Client: The target is aryl sulfotransferase from a Dehalococcoidia bacterium.

Target sequence: MGDSMGRSIHHPVGLIHNSPSSTFNGYTLFSTNGGNHATMIDNLGRVVHRWNYDGGIVYAYLLPNGNLLARTKPPGDVEIVKDLGGSSASLIEMDWDSEIVWEYKDPMLHHDYARLPNGNTSALLFKELDEEISQQVKGGHPKEDDPKRILGDVIREITEDGETVNEWEIYKELDFEEDVICPLEHRREWTHANCLNLMPNGDFLISFRNISTVGIISRETGEFLWKWGPGNVFHQHHPTVWKMGTY

Starting nanobody: AVQLQASGGGFVQPGGSLRLSCAASGFTFSIAGNGWFRQAPGKEREFVSAILWSNGNTYYADSVKGRFTISRDNSKNTVYLQMNSLRAEDTATYYCAAAGVWSRRGFEERLYNYWGQGTQVTVSS

This is the structural model for those sequences.
């Protein structure tokens, strides 16, 4: 399967629903596979702007202030995340002229992130699980070279100054019997979270490819308030939570 | 953890030159940028120069522009500060620092999470 949700995210400011019978004054933002650009087009398909970053713009969306918040190409030779889909070396905020205004580096970053109204950023990171937990995780397509320690997901909230204010260890809230790796997936990651949104109240709306699950996680307690998915194996392909503009 | 070791200080006459080095070790994949700060006796520590790893952009305090050059050798995980046309007012303990995050406020001391030992620079006739 792909290393992302299979697409560049479209995150037009103000566009919530696109209907043939109505038109919004919106813009579409996309990035190209393996490229260093993010391109914004209007509803007639005309290019209105393009950002460039030589470290790669793999996925990006606009902030209310007009800056681009993006994740970059995978870290180089960091063995634990080598060849993992969605892996990124950093999160980067750029102004309209592609000048870097903010960057956070961590080789465990992957897939998605959300800028909070208070200026903090919540991001998905891989976490190497200990061997005891990894042995209890069920499912997946077994291979001889499967790692002894598989990866789980965490959400980390960081300040503008890079301080970690909280970390939600999602894997601690899962059930070994219910949250089983899809048999089409390798036993390298338990959950493979691939989308992270903020609910209006600040809770996390998150999707997990490897267990075919969408869930709401309480920002206050870290517990699942709600989970929807087949529960154990082979479900609907890749449920996706829409990324709406910044909140 | 990131470890930083600054070196290259010494005595020099006004108008002379020195090159400071800051070697980084440990988990350097988390470093977004490096900075140099200095502190003269009885004064607050002040920003001197910074370099952003991702694009190589450099930044300088007004008092050192045109005289100091910051650079980085990726193969050695080492940052340098070439100090030319030194003046008595450049006398200070020089500190190298690193940050795991960078922002336009990358000149502010609080953004730097890792600090090396200082190295003394003395400019005197």
């Amino acid at each position: 399967m792909g290393d992302s949700m299979g697409r560049s995210i479209h995150h037009p400011v103000g566009l919530i629903h696109n209907s043939p019978s109505s038109t919004f004054n919106g813009y579409t933002l996309f990035s190209t596979n393996g490229g260093n650009h993010a391109t914004m087009i209007d509803n007639l398909g005309r290019v209105v702007h393009r950002w460039n970053y030589d470290g790669g713009i793999v996925y990006a969306y606009l902030l209310p202030n007009g800056n681009l918040l993006a994740r970059t190409k995978p870290p180089g030779d960091v063995e634990i995340v080598k060849d993992l889909g969605g892996s990124s070396a950093s999160l980067i905020e750029m102004d309209w002229d592609s000048e870097i205004v903010w960057e956070y580096k961590d080789p465990m970053l992957h897939h998605d992130y959300a800028r909070l109204p208070n200026g903090n950023t919540s991001a998905l990171l891989f976490k190497e699980l200990d061997e005891e937990i990894s042995q209890q995780v069920k499912g997946g397509h077994p291979k001889e070279d499967d790692p002894k320690r598989i990866l789980g997901d965490v959400i980390r909230e960081i300040t503008e100054d890079g301080e970690t204010v909280n970390e939600w260890e999602i894997y601690k809230e899962l059930d070994f019997e219910e949250d089983v790796i899809c048999p089409l997936e390798h036993r390298r990651e338990w959950t493979h979270a691939n989308c992270l949104n903020l609910m209006p109240n600040g809770d996390f709306l998150i999707s997990f490819r490897n267990i075919s699950t969408v869930g709401i996680i309480s920002r206050e307690t870290g517990e699942f308030l709600w989970k929807w998915g087949p529960g154990n194996v082979f479900h609907q392909h890749h449920p996706t939570v829409w990324k709406m503009g910044t909140y | 953890a990131v470890q930083l070791q600054a070196s290259g200080g010494g005595f020099v006459q006004p108008g002379g030159s020195l090159r400071l080095s800051c070697a980084a070790s440990g988990f350097t994949f988390s470093i977004a940028g490096n900075g140099w700060f200095r502190q003269a006796p009885g004064k607050e520590r002040e920003f001197v120069s910074a370099i952003l790893w991702s694009n190589g952009n450099t930044y300088y305090a007004d008092s050192v522009k045109g005289r100091f050059t910051i650079s980085r050798d990726n193969s050695k995980n080492t940052v340098y500060l070439q100090m030319n046309s030194l003046r008595a007012e450049d006398t200070a303990t020089y500190y190298c620092a690193a940050a795991g995050v960078w922002s336009r406020r990358g000149f502010e001391e609080r953004l730097y999470n890792y600090w090396g030992q200082g190295t003394q620079v003395t400019v005197s006739s």

Consultant: All structures and binding effects here are inferred by computation, not measured.

Client: Numbering each chain sequentially, what does Gly100Asn in the binder's CDR3 do?

Consultant: This candidate ranks higher and becomes the current lead. Glycine and asparagine both make a backbone hydrogen bond with Lys105, on a target strand, so the contacts don't explain the gain. Replacing flexible glycine may steady the loop.

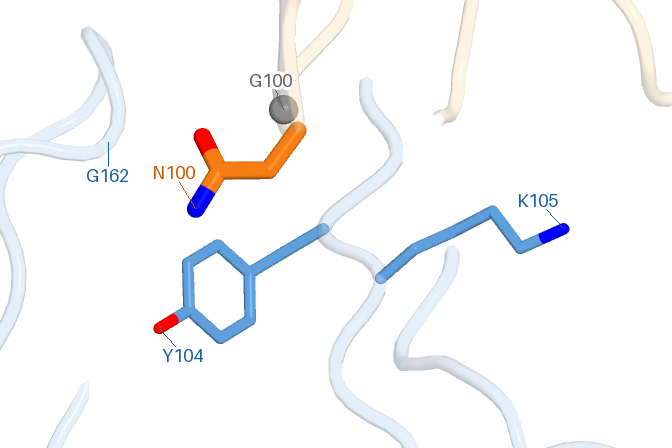
Gly100Asn near target Tyr104, Lys105 and Gly162, with the old side chain gray, the new one orange and target residues blue. Dashes in these pictures mark polar contacts in a single prediction; a bond that most other predictions lack is treated as absent in the text.

Client: What about Trp102Leu in the same loop?

Consultant: Predicted binding is far weaker. The binder's tryptophan rests against target Ile100 and Val101 while its backbone pairs with target Glu103. With leucine, the complex cannot be modelled reliably, which suggests the large ring helps hold this arrangement.

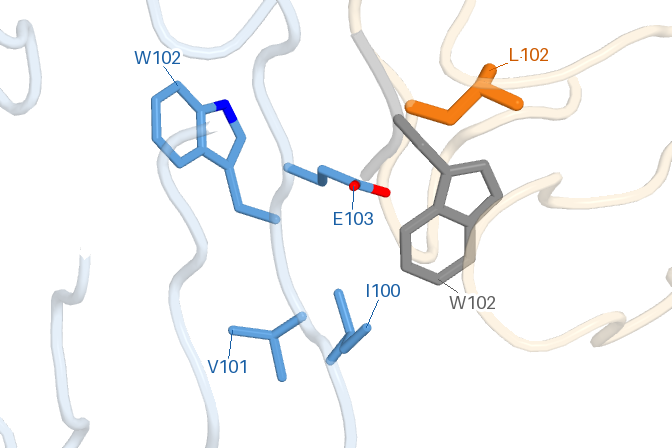
Binder Trp102Leu beside target Ile100, Val101, Trp102 and Glu103.

Client: And Ser30Arg with Ala32Val, in CDR1?

Consultant: The ranking is essentially unchanged, and neither is kept. Serine only grazes target Lys105 and Pro107, whereas arginine forms a salt bridge with target Asp106. Valine retains alanine's contact with target Lys105 and adds Glu103. Extra contacts need not improve a prediction.

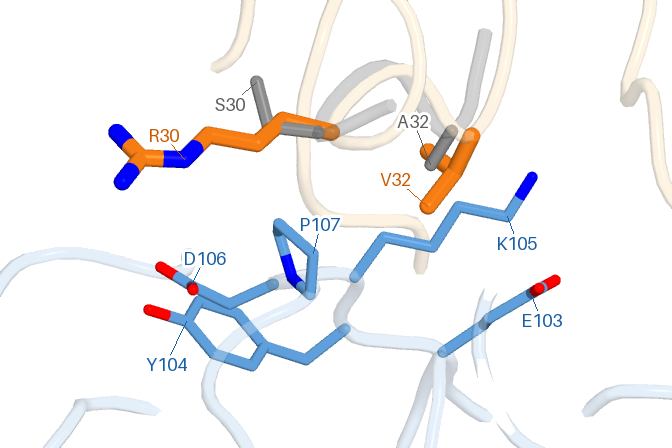
Ser30Arg and Ala32Val along the target stretch from Glu103 to Pro107.

Client: How does Phe29Trp with Asn100Tyr fare?

Consultant: It ranks far lower. In the current lead, Phe29 lies against target Asp77, Val78 and Pro107, and Asn100 bonds to the backbone of target Lys105. The candidate has no dependable placement. Either larger ring might crowd the interface, but their effects can't be separated.

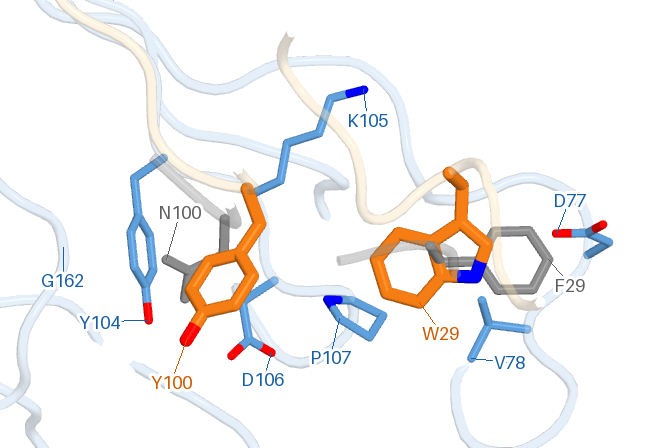
Phe29Trp and Asn100Tyr with target Asp77, Val78, Lys105 and Pro107.

Client: What happens with Ser103Arg in CDR3?

Consultant: Predicted binding is stronger, making this the current lead. Serine hardly reaches target Val101 and Trp102. Arginine lies against target Trp102 and forms salt bridges with Glu160 and Asp161, so its positive charge plausibly suits that acidic target loop. Elsewhere, binder Ser54 gains a hydrogen bond to target Tyr53, binder Trp102 loses its packing against target Ile100 and Val101, and binder Arg104 loses its salt bridge to target Asp95.

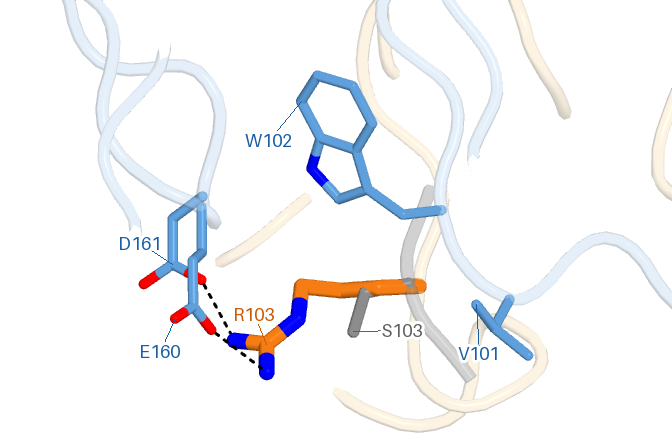
Ser103Arg with target Val101, Trp102, Glu160 and Asp161.

Client: And Glu109Pro, further along CDR3?

Consultant: It ranks about level, so the current lead stays. Neither residue has a lasting contact with the target. Other contacts shift both ways: for example, binder Arg104 regains its salt bridge to target Asp95, while binder Ser54 loses its bond to target Tyr53.

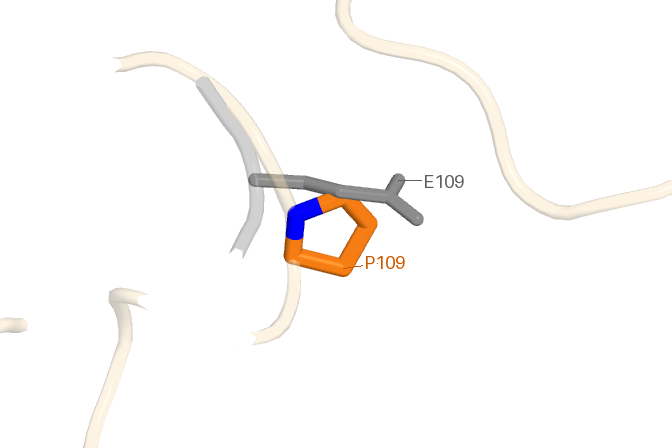
Glu109Pro, with no target residue near enough to draw.

Client: What does Ser54Tyr do in CDR2?

Consultant: It weakens predicted binding and is dropped. Serine hydrogen-bonds to target Tyr53 and Glu103. Tyrosine sits against target Tyr53 and Ile100 but makes neither bond, and binder Leu52 loses contact with that isoleucine. Although CDR3 gains some contacts, a small polar side chain seems the better fit here.

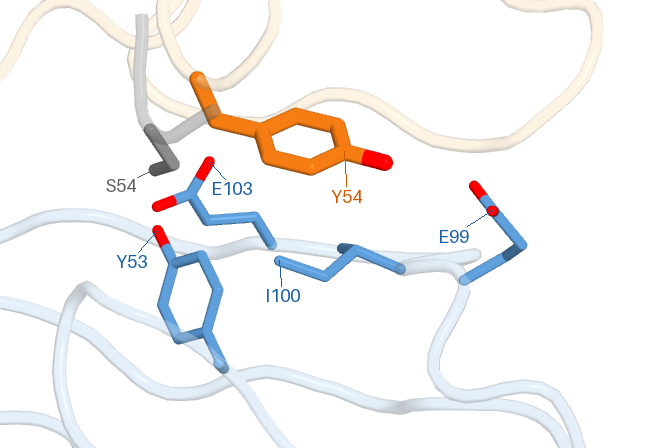
Ser54Tyr among target Tyr53, Glu99, Ile100 and Glu103.

Client: How about Phe27Trp with Asn34Tyr, in CDR1?

Consultant: The pair ranks higher, and both enter the current lead. Phenylalanine touches target Pro107, while the broader tryptophan also reaches target Val78. Position 34 has no persistent target contact either way, and binder Ile31 loses a backbone hydrogen bond to target Lys105. Wider hydrophobic coverage could explain the gain, but neither substitution can be credited alone.

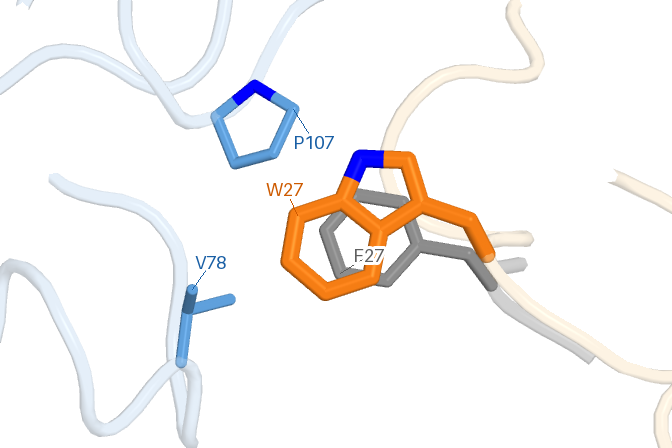
Phe27Trp beside target Val78 and Pro107.

Client: And Val101Tyr in the binder's CDR3?

Consultant: That candidate ranks far lower. Valine nestles against target Trp102, Asp161 and Gly162. Tyrosine keeps the latter two, trades target Trp102 for Tyr104, and hydrogen-bonds to the backbone of Asp161. Despite the added bond, this spot appears to prefer a compact hydrophobic group.

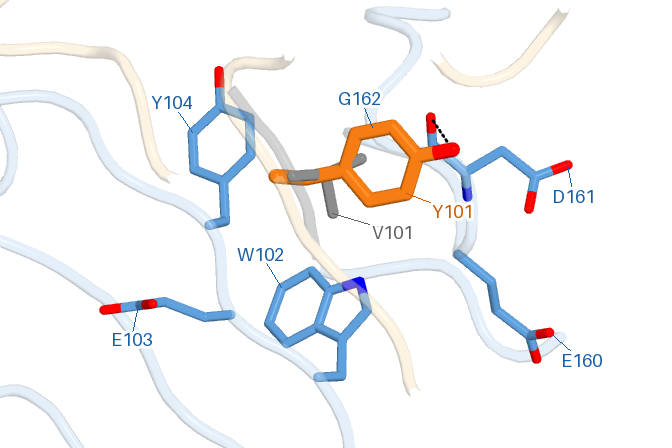
Binder Val101Tyr with target Trp102, Tyr104, Asp161 and Gly162.

Client: What about binder Trp102Arg?

Consultant: Predicted binding is much weaker. The backbone bond to target Glu103 survives, though binder Leu52 loses its contact with target Ile100. That hardly explains so large a drop. The tryptophan may support the binder's local shape in a way that a flexible, charged chain cannot.

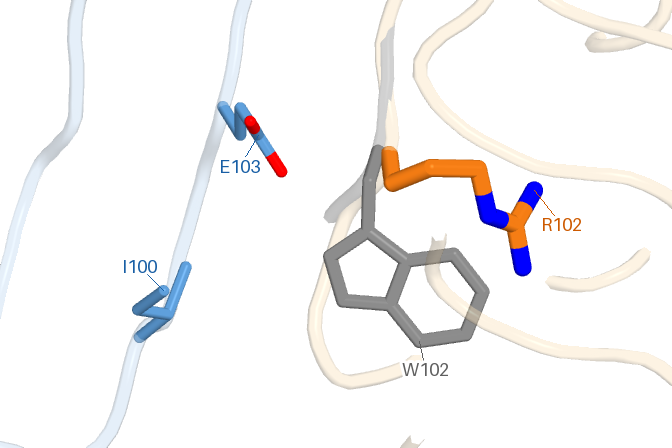
Binder Trp102Arg near target Ile100 and Glu103.

Client: And Ala32Asp together with Trp102Ile?

Consultant: They rank far below the current lead. There, Ala32 touches target Lys105 and binder Trp102 pairs with the backbone of target Glu103; the candidate yields no trustworthy complex to compare. Losing tryptophan is a likely cause given the earlier replacements, but the aspartate may contribute.

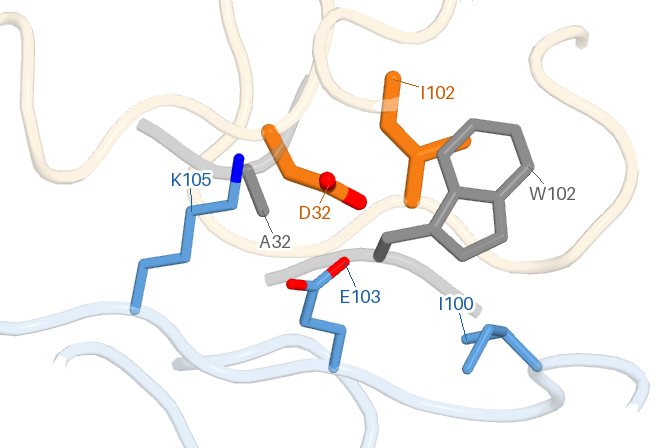
Ala32Asp and Trp102Ile with target Ile100, Glu103 and Lys105.

Client: What does Ile31Val do in CDR1?

Consultant: Predicted binding stays about the same, and isoleucine is retained. Both residues merely brush target Lys105, so removing one carbon probably changes little at the interface.

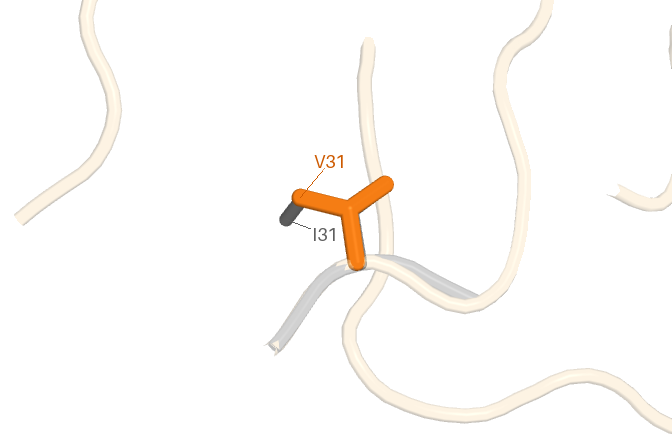
Ile31Val, with no target residue within drawing range.

Client: How does Asn55Met in CDR2 compare?

Consultant: It ranks alongside the current lead and isn't adopted. Asparagine skims target Ile100, whereas methionine settles against both Ile100 and target Tyr53. The added hydrophobic contact brings no evident benefit.

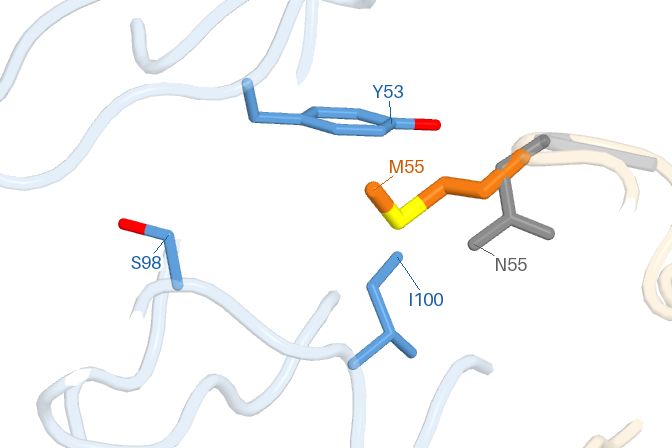
Asn55Met near target Tyr53, Ser98 and Ile100.

Client: And Phe29Leu in CDR1?

Consultant: There is no clear change in rank, so phenylalanine stays. Leucine keeps the contact with target Pro107 but gives up Asp77 and Val78, and binder Trp27 also loses target Val78. Those contacts seem dispensable, which cautions against crediting Val78 for the earlier gain.

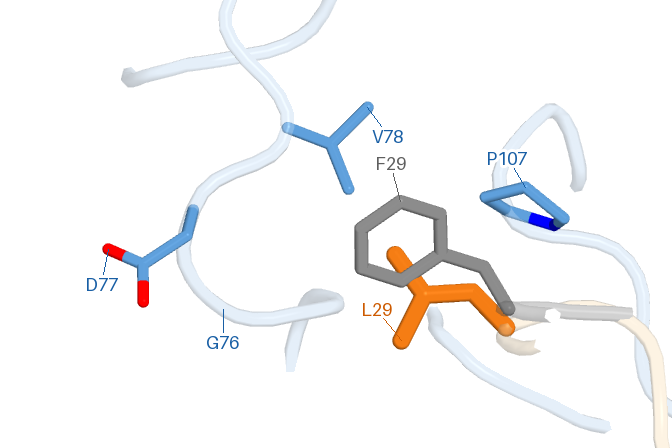
Phe29Leu with target Gly76, Asp77, Val78 and Pro107.

Client: What about Arg103Thr with Gly106Gln, in CDR3?

Consultant: This candidate ranks higher and takes over as the current lead. Arginine's salt bridges to target Glu160 and Asp161 disappear, and threonine only brushes target Val101, Trp102 and Glu160. Binder position 106 has no stable target contact before or after, and binder Glu108 now lies near the like-charged target Asp161. These contacts don't account for the gain. A change in loop shape might, through either substitution or both.

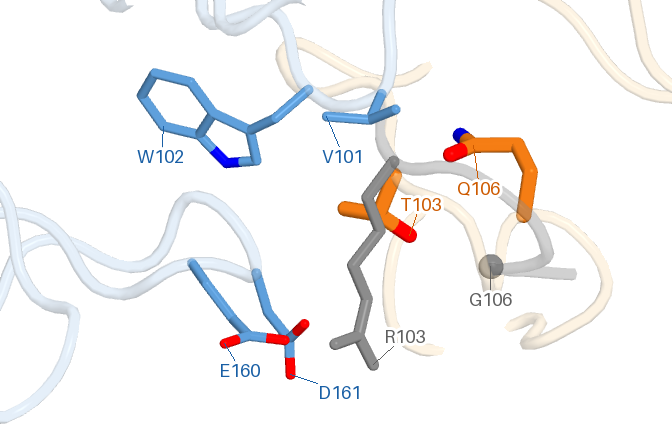
Arg103Thr and Gly106Gln with target Val101, Trp102, Glu160 and Asp161.

Client: Which design ranks highest overall?

Consultant: That one, with far stronger predicted binding than the start and a confidently modelled interface. Relative to the start, it carries Phe27Trp, Asn34Tyr, Gly100Asn, Ser103Thr and Gly106Gln.

Final sequence: AVQLQASGGGFVQPGGSLRLSCAASGWTFSIAGYGWFRQAPGKEREFVSAILWSNGNTYYADSVKGRFTISRDNSKNTVYLQMNSLRAEDTATYYCAAANVWTRRQFEERLYNYWGQGTQVTVSS

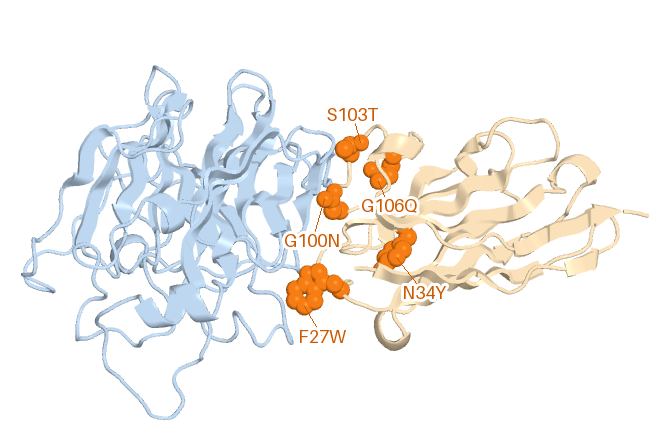
The whole final complex, with the target pale blue, the binder pale orange and side chains that differ from the start as orange spheres.

Client: So what does this target want from a binder?

Consultant: The predictions favor a CDR3 that pairs with the target's strand, through backbone bonds from binder Asn100 to target Lys105 and from binder Trp102 to target Glu103. On the binder, they prefer asparagine over glycine at 100, compact valine at 101 and tryptophan at 102. Binder Arg110 and Leu111 also engage target Asp161, though neither is varied. At binder position 103, arginine outranks serine, yet threonine paired with Gln106 ranks higher still, so positive charge there is optional.

In CDR2, they favor small, polar Ser54 bonding to target Tyr53 and Glu103. In CDR1, they favor hydrophobic side chains over target Pro107: tryptophan at 27, assessed only together with Tyr34, and phenylalanine or leucine at 29.

They argue against replacing binder Trp102, placing tyrosine at binder position 54 or 101, and combining Phe29Trp with Asn100Tyr. The extra contacts from binder positions 30, 32 and 55 bring no predicted advantage.